This tutorial follows a small protein binder, a minibinder, as it was mutated against a DapH/DapD/GlmU-related protein, of which the chain shown may be a single domain.

Target sequence: MLRKNPTGHMPVVSENAFVDPTAIICGKVVIEDNVFIGFNSVVFDTVIGKGCVIRHNCVIDGLDLPNDFHVPPMTNIGADFDLNSISKVPPKYSAFSESVVSANHTLVQGYRRIANEL

Starting binder sequence: GGESLLEKIKKKMDKFKSINEDYAYYFLSFLEYNKNLLEKYMVEKKVVKLFIDAVKAMIKEIKKIDPDNEEVVEFFEEIVEIMEEYLEKLN

Folding the sequences together gives this model.
Amino acid sequence: MLRKNPTGHMPVVSENAFVDPTAIICGKVVIEDNVFIGFNSVVFDTVIGKGCVIRHNCVIDGLDLPNDFHVPPMTNIGADFDLNSISKVPPKYSAFSESVVSANHTLVQGYRRIANEL
Amino acid sequence: GGESLLEKIKKKMDKFKSINEDYAYYFLSFLEYNKNLLEKYMVEKKVVKLFIDAVKAMIKEIKKIDPDNEEVVEFFEEIVEIMEEYLEKLN
Repeated sequence: MLRKNPTGHMPVVSENAFVDPTAIICGKVVIEDNVFIGFNSVVFDTVIGKGCVIRHNCVIDGLDLPNDFHVPPMTNIGADFDLNSISKVPPKYSAFSESVVSANHTLVQGYRRIANEL
Repeated sequence: GGESLLEKIKKKMDKFKSINEDYAYYFLSFLEYNKNLLEKYMVEKKVVKLFIDAVKAMIKEIKKIDPDNEEVVEFFEEIVEIMEEYLEKLN
């Protein structure tokens, strides 16, 4: 769910990102390529760098994430969060995440075509 | 009524999490993303085929990036078998 913040800014989300429908992306947010955002996570007024994996039930508010960070489940990241306390996505899981994003995109496009034929 | 395809797959997820929590997380996320599409259109053979093709693509990638992880590959192959059995019964 994409939402404006109180100042009227709308998120910008890459077509090559996976954002679960239950996630709330609100305000001045940029979601870069190959980002994976899991269910029930909230992202507010931040830039999520390429290849980041945000696990479920996270809150990210006001601190930009560099590329390829793995945010564990139920992690709250605010402006004072120590990014050195979390690690990078291992290459094999990054590659698999990209394949899931690609498969999902293909399925959604195929579904859209089939729905128009019905 | 009867047990849905999504319900059959989700019953396997506890076993999958014990095999490999990371791969299971991405697959569970994929299932939740497509939940409404699958629930609405699972009676259409074309939609089931697209879903099967998506999981087969994941198997192909795992074999490339993590070739020694036979348990994960076997798990996804079991999921494909469940889906292919469901597809056959739609006629």

Every structure and every effect on binding described here was computed by a prediction model, so each is a reasonable guess rather than a laboratory measurement.

The first mutant carried two mutations, p.Asn20Ile in a loop and p.Tyr33Phe on helix 2 of the binder, and its predicted affinity decreased sharply. The starting design therefore remained the best design so far. In that design, binder Tyr33 lay against Phe18, Val19, Pro21 and Asn104 of the target, while Asn20 only grazed target Tyr93. The model could not place the double mutant on the target with any confidence, so there were no new contacts to compare. Nor could the loss be assigned to either mutation, since they were made together.

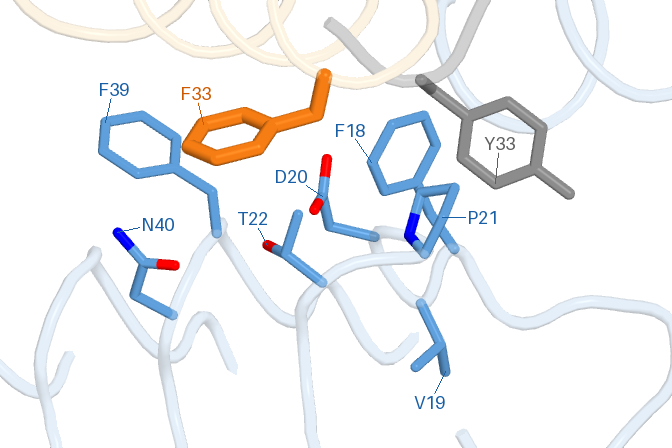
Close-up of p.Tyr33Phe, with the old side chain in gray, the new one in orange and target residues including Phe18, Val19 and Pro21 in blue, the mutant being laid onto the earlier design's pose. In every panel, a dashed line is a polar contact in that particular model; the text follows the consensus of the predictions, so the two can differ.

Next came p.Asp22Glu, also on helix 2, and this mutant outperformed its parent in silico. It became the best design so far. Both the old aspartate and the new glutamate packed against target Tyr93. Glutamate keeps the negative charge but is one carbon longer, and that extra reach may have suited the spot. This is only an inference, because the listed contact was the same before and after.

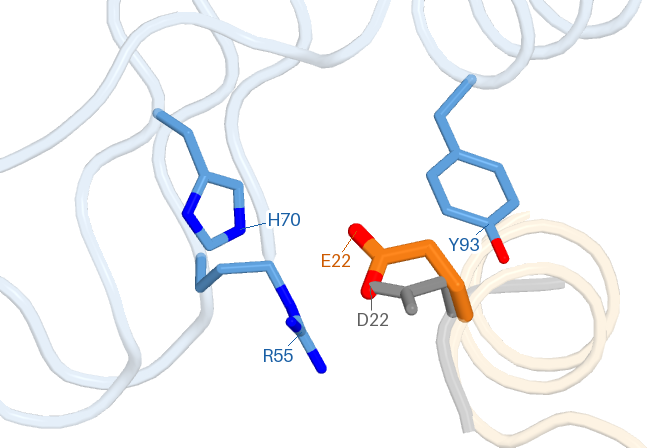
Close-up of p.Asp22Glu with target residues Arg55, His70 and Tyr93.

Another mutant combined p.Tyr26Phe on helix 2 with p.Ile65Met on helix 3. Predicted affinity increased again, and both mutations were carried forward. Residue 26 of the binder kept all its neighbors on the target: Phe36, Val53, Phe96 and Ser97. Residue 65 had touched Lys92, Ala95 and Phe96; as methionine it kept the first two and exchanged Phe96 for Pro91. Losing a polar hydroxyl among mostly apolar neighbors could have helped, as could the flexible methionine, but the pair was not separated, so neither mutation can claim the gain.

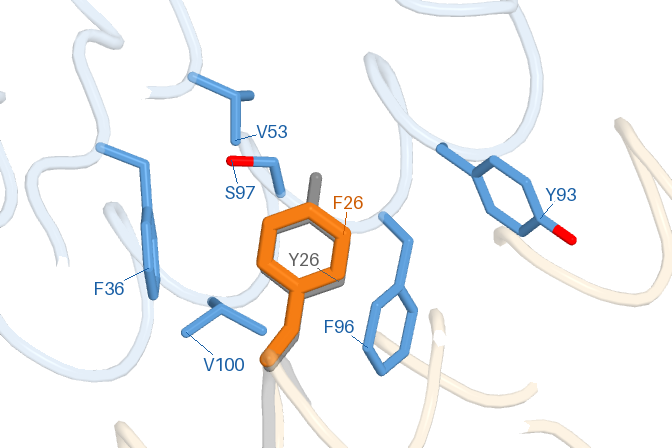
Close-up of p.Tyr26Phe with target residues including Phe36, Val53, Phe96 and Ser97.

The mutation p.Tyr25Phe, on the same helix, was then tried alone. The mutant outperformed the best design so far and took its place. Binder Tyr25 had packed on Phe36, Arg55 and His56 of the target, with a hydrogen bond from its side chain to the backbone of His56. Phe25 gave up that bond and the His56 contact, kept Phe36 and Arg55, and added Gly38. Apparently, the aromatic ring mattered more here than the hydroxyl, whose hydrogen bond the prediction did not seem to miss.

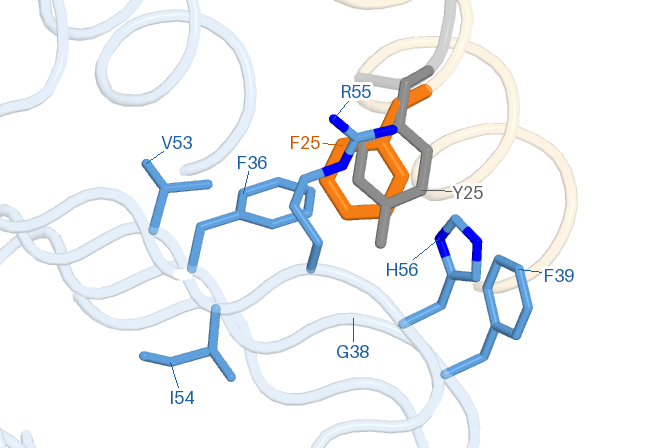
Close-up of p.Tyr25Phe with target residues including Phe36, Gly38, Arg55 and His56.

Helix 2 was mutated again with p.Ser29Asp, and predicted affinity decreased by a large margin, leaving the best design so far unchanged. The small serine had rested against target Phe18 and Phe36. The aspartate still touched both, and its side chain even gained a hydrogen bond to the backbone of target Phe39. It also came close to target Asp20, however, and repulsion between two negative charges is a likely reason for the drop.

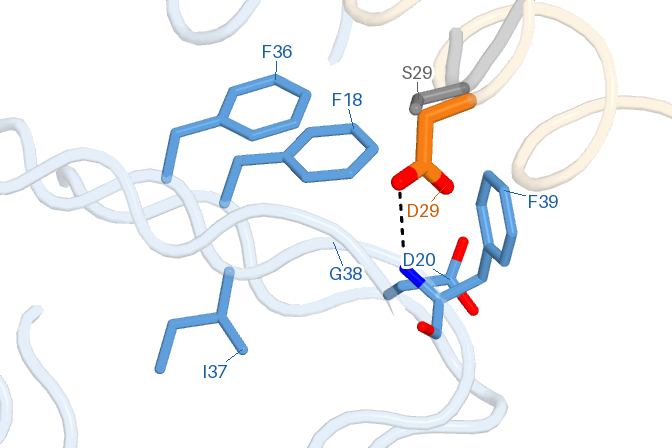
Close-up of p.Ser29Asp with target residues including Phe18, Asp20, Phe36 and Phe39.

One position along, p.Phe30Arg was tested. This mutant heavily underperformed in silico and was set aside. Binder Phe30 had been nestled among Val100, Ala103, Asn104 and Leu107 of the target, a largely apolar group. With arginine, the model offered no trustworthy placement of the binder, so the new contacts are unknown. A charged side chain is probably a poor substitute for an aromatic one in such surroundings.

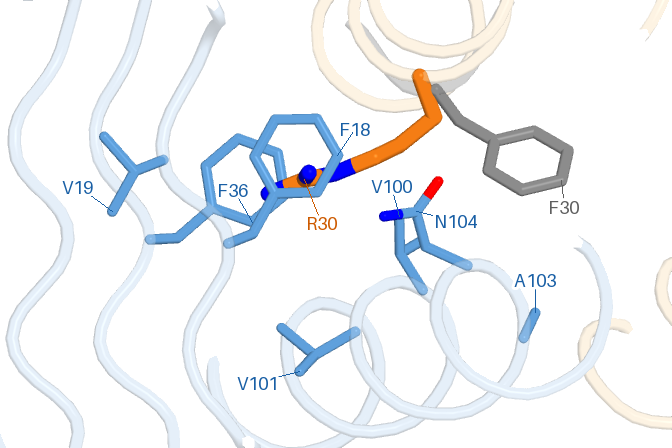
Close-up of p.Phe30Arg, laid onto the earlier design's pose, with target residues including Val100, Ala103 and Asn104.

For p.Glu21Asp, near the start of helix 2, predicted affinity stayed about level, and the best design so far was kept. Glutamate and aspartate both formed a salt bridge with target Arg55, which fits the flat result: the charge was preserved and only the length changed. The neighboring binder residue Glu22 picked up contacts with target Arg55 and His70, with no visible benefit.

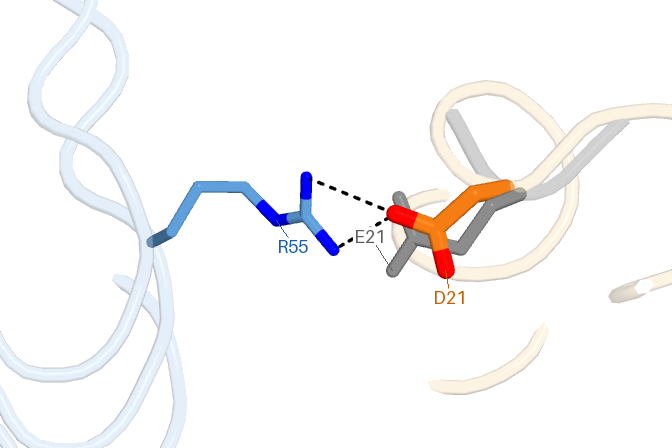
Close-up of p.Glu21Asp with target residue Arg55.

The mutation p.Phe26Ile returned to a position changed earlier, and the mutant underperformed the best design so far, which stood. Isoleucine still reached Phe36, Phe96 and Ser97 of the target and gained Val100, but it let go of Val53. Elsewhere, the salt bridge between binder Glu21 and target Arg55 disappeared, as did the contacts of binder Ser29 with target Phe18 and of binder Tyr33 with target Pro21. Isoleucine is apolar but lacks a ring, so the loss of aromatic surface may explain the result.

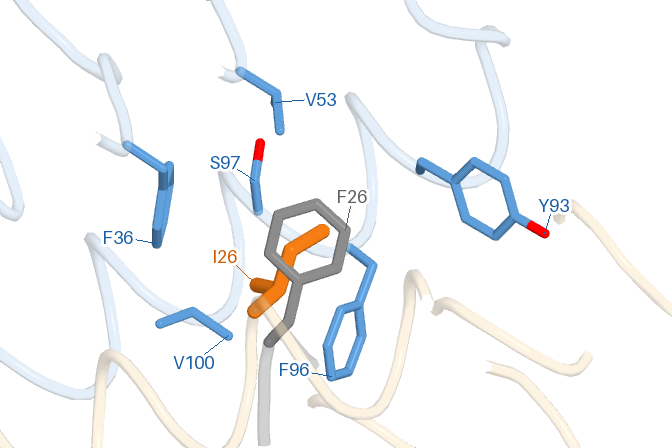
Close-up of p.Phe26Ile with target residues including Phe36, Val53, Phe96 and Val100.

A further mutant paired p.Phe26Tyr with p.Leu37Glu, both on helix 2. Its predicted affinity was essentially unchanged, so neither mutation was adopted. Tyr26 touched the same four target residues as Phe26, and Glu37 still lay against target Tyr111, as the leucine had. The unchanged contacts agree with the unchanged prediction, although two small opposing effects could also have canceled out.

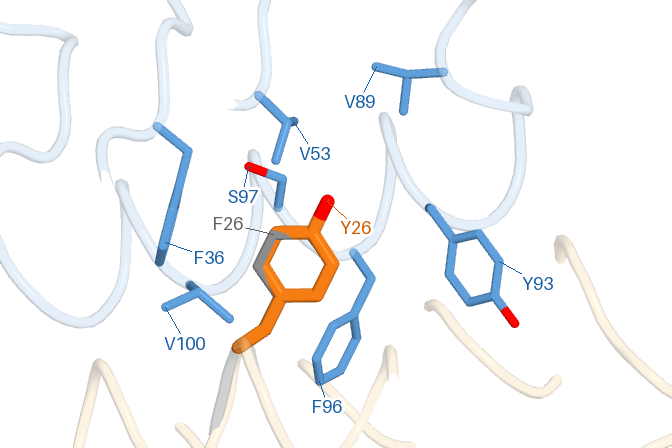
Close-up of p.Phe26Tyr with target residues including Phe36, Val53, Phe96 and Ser97.

Two mutations also came together in p.Asn34Gln, on helix 2, and p.Phe51Leu, on helix 3. This mutant performed on a par with the best design so far and did not replace it. Binder Asn34 had hydrogen-bonded to target Asn104 and packed on Leu107. The longer glutamine did both and added packing and a hydrogen bond to target Tyr111. Residue 51 sat at the fringe of the interface with either side chain. Keeping an amide at position 34 probably preserved what mattered there, while the extra contacts brought no predicted gain.

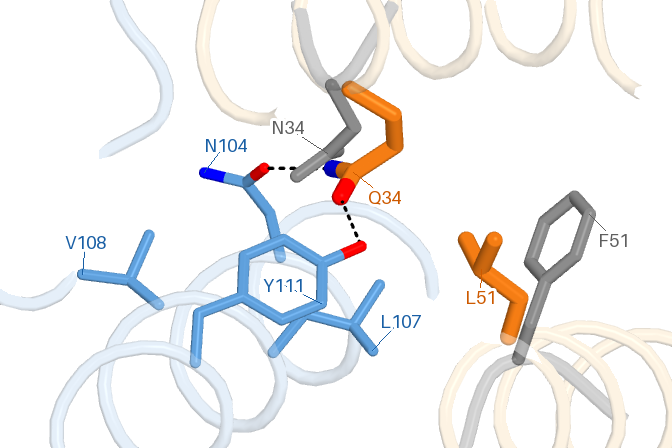
Close-up of p.Asn34Gln and p.Phe51Leu with target residues Asn104, Leu107, Val108 and Tyr111.

Position 37 was then mutated by itself, as p.Leu37Met, and predicted affinity again held steady. The best design so far remained in place. Leucine and methionine are both apolar and similar in size, and each packed against target Tyr111, so the near-tie is unsurprising. Binder Asn34 also gained a contact with that tyrosine, without a noticeable effect.

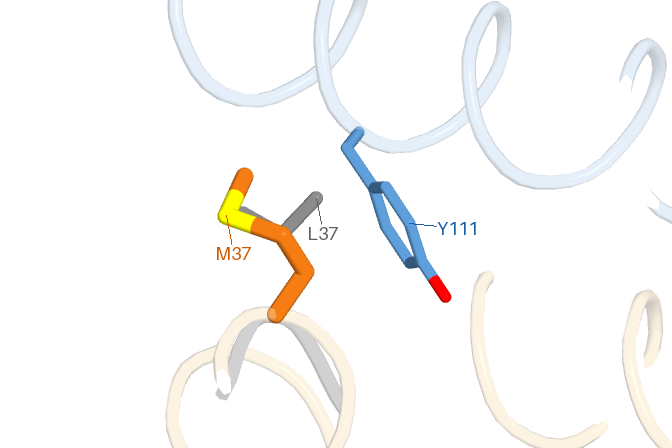
Close-up of p.Leu37Met with target residue Tyr111.

The mutation p.Asn34Leu put an apolar side chain where the asparagine had been. The mutant fell far below the best design so far in predicted affinity and was dropped. Leucine is close to asparagine in size but cannot form the hydrogen bond that Asn34 made with target Asn104. That loss is a plausible cause, and it fits the level result when glutamine kept the bond. The model gave no reliable pose for the leucine mutant, however, so its actual contacts cannot be read.

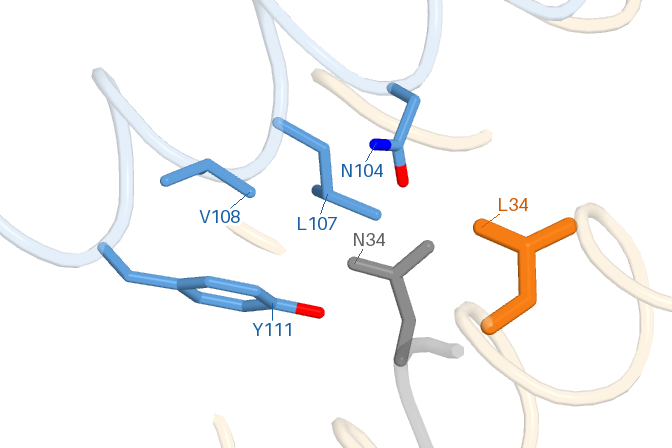
Close-up of p.Asn34Leu, laid onto the earlier design's pose, with target residues Asn104, Leu107, Val108 and Tyr111.

Adjacent positions changed together in the mutant carrying p.Phe25Ile and p.Phe26Tyr, and it strongly underperformed in silico. Neither mutation was kept. Tyr26 held all the target contacts of Phe26, whereas Ile25 made only glancing contact with Phe36, Phe39, Arg55 and His56. The hydrogen bond between binder Asn20 and target Tyr93 was lost too. Suspicion falls on the missing ring at position 25, but this mutant alone could not prove it.

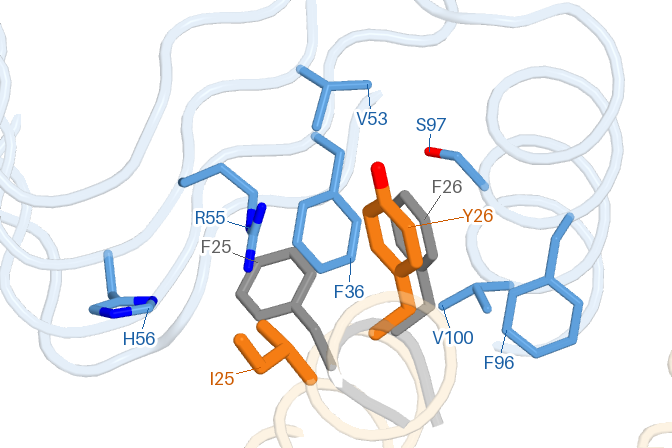
Close-up of p.Phe26Tyr and p.Phe25Ile with target residues including Phe36, Arg55, His56 and Phe96.

A second replacement at position 30, p.Phe30Gln, also caused a large drop in predicted affinity, and the best design so far was retained. Glutamine is polar but uncharged, so charge alone cannot account for the failures at this position. Both replacements lacked the apolar ring that had met Val100, Ala103, Asn104 and Leu107 of the target. Once more, the binder could not be docked with confidence.

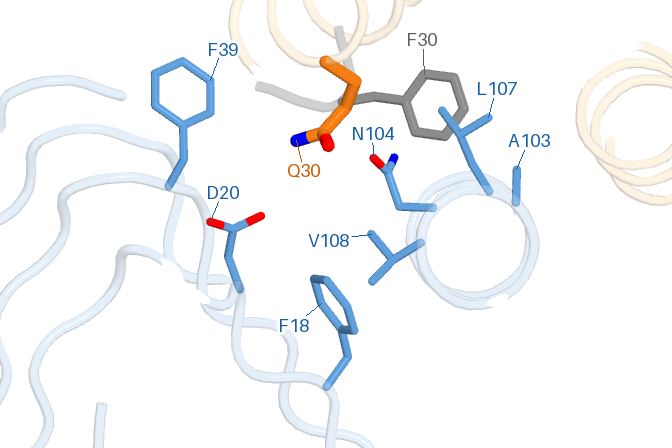
Close-up of p.Phe30Gln with target residues including Ala103, Asn104 and Leu107.

With p.Tyr23Phe, a single hydroxyl was removed from helix 2, and predicted affinity decreased greatly. The mutation was not carried forward. Tyrosine and phenylalanine both packed on target Tyr93 and Phe96, and the only other listed change was that binder Phe30 lost its contact with target Ala103. The hydroxyl seems to have mattered, but the contacts do not show why.

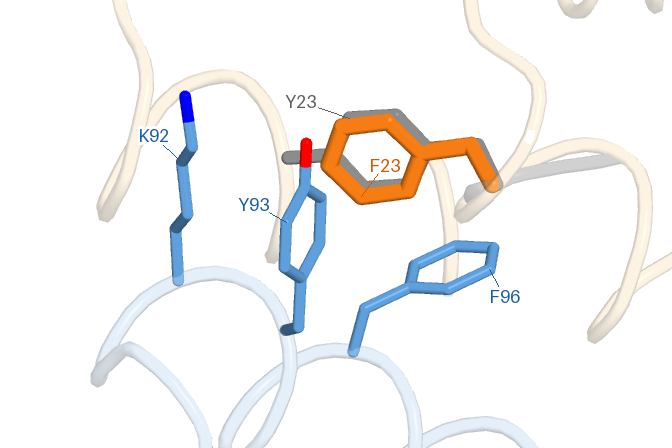
Close-up of p.Tyr23Phe with target residues Lys92, Tyr93 and Phe96.

The mutation p.Tyr33His exchanged one ring for a smaller, more polar one, and the mutant underperformed the best design so far, which was left as it was. Histidine kept its packing on target Phe18 and Pro21 and replaced its packing on Asn104 with a hydrogen bond to that residue. The new bond evidently did not make up for the change; the smaller apolar surface of histidine may be the reason.

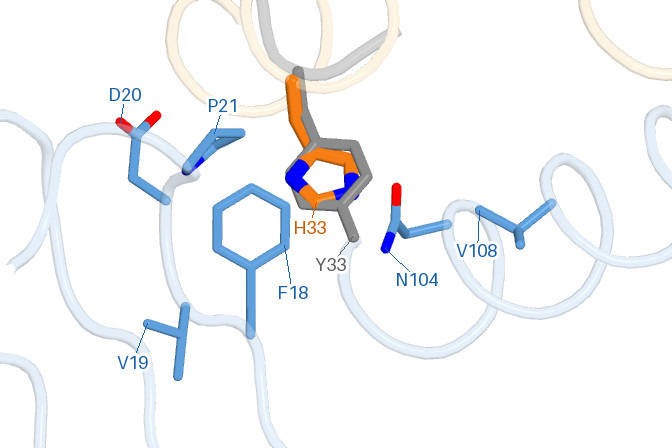
Close-up of p.Tyr33His with target residues including Phe18, Pro21 and Asn104.

At position 25, p.Phe25Leu was made without any companion, and predicted affinity fell steeply. The phenylalanine stayed. Leucine kept only the contact with target Arg55, losing Phe36 and Gly38. The salt bridge from binder Glu21 to target Arg55 and the hydrogen bond from binder Asn20 to target Tyr93 went as well. Because leucine is apolar too, the likely shortfall was the aromatic ring rather than greasiness.

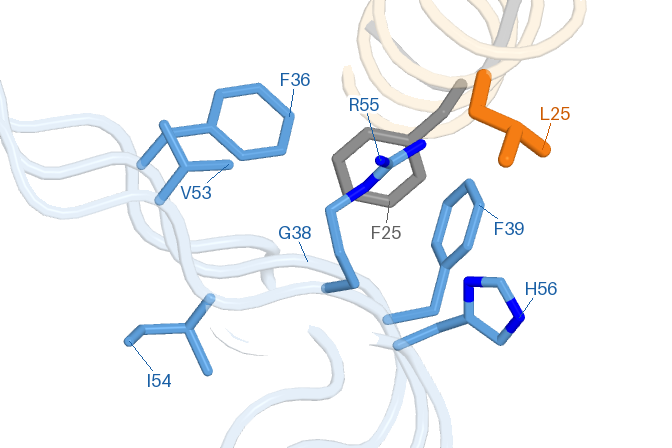
Close-up of p.Phe25Leu with target residues including Phe36, Gly38 and Arg55.

The last mutant joined p.Phe25Ile with p.Leu38Ile on helix 2, and it too was predicted to bind far more weakly, so the best design so far was not replaced. Ile25 packed only on target His56, and Ile38 lost the hold that Leu38 had on target Tyr111. The two effects cannot be separated here, though the leucine mutant had already shown that position 25 responds badly to losing its ring.

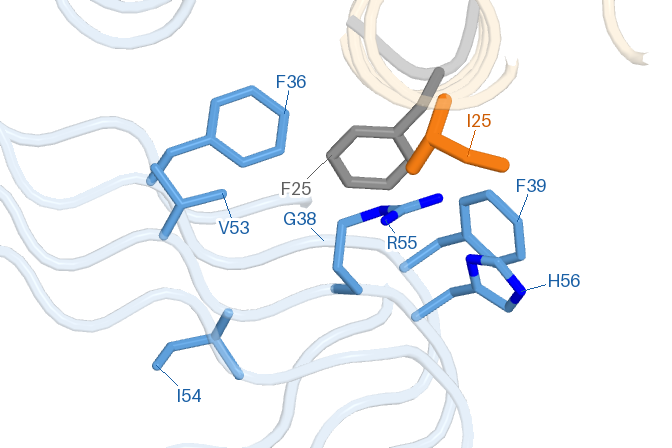
Close-up of p.Phe25Ile with target residues including Phe36, Gly38, Arg55 and His56.

The overall best was therefore the design carrying p.Asp22Glu, p.Tyr25Phe, p.Tyr26Phe and p.Ile65Met, whose predicted affinity was far higher than that of the starting binder.

Final binder sequence: GGESLLEKIKKKMDKFKSINEEYAFFFLSFLEYNKNLLEKYMVEKKVVKLFIDAVKAMIKEIKKMDPDNEEVVEFFEEIVEIMEEYLEKLN

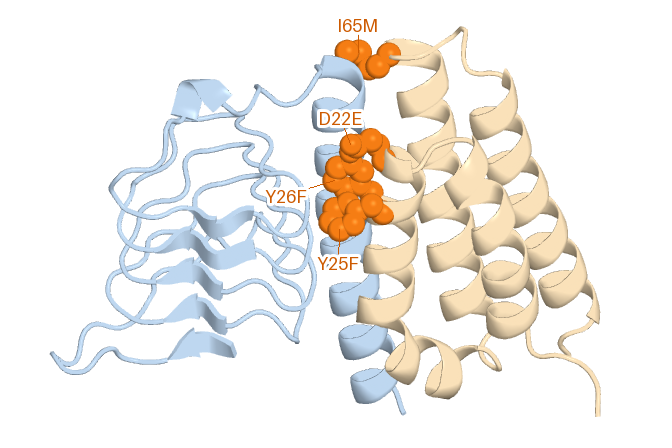
The whole final complex, with the target in pale blue, the binder in pale orange and the side chains that differ from the start as orange spheres.

Taken together, the predictions favored a binder that presents helix 2 as a mostly aromatic face with a few well-placed polar groups. Position 25 needed a phenylalanine against target Phe36, Gly38 and Arg55; tyrosine was second best, and leucine alone was much worse. Position 26 also favored an aromatic side chain, facing Phe36, Val53, Phe96 and Ser97, but the choice between phenylalanine and tyrosine was never tested in isolation. Position 30 called for phenylalanine among Val100, Ala103, Asn104 and Leu107, and polar or charged replacements were to be avoided. Tyrosine was favored at position 23, beside target Tyr93 and Phe96, and at position 33, beside Phe18, Pro21 and Asn104, though phenylalanine at 33 was tried only alongside another mutation.

Among the polar positions, 34 favored an amide that can hydrogen-bond to target Asn104, and leucine there was costly. A negative charge at position 21 suited target Arg55, and glutamate was preferred to aspartate at 22. At position 29, a small neutral serine was favored, since an acid there sat too near target Asp20. Position 37, against target Tyr111, was tolerant. Methionine at 65 remains a promising but unproven contributor, because it arrived with another mutation. The salt bridges from binder Lys46 to target Glu117 and from binder Asp66 to target Lys92 were present in the final model but were never tested by mutation. More contacts did not reliably mean a better prediction: the kind of side chain at each position was the more useful guide.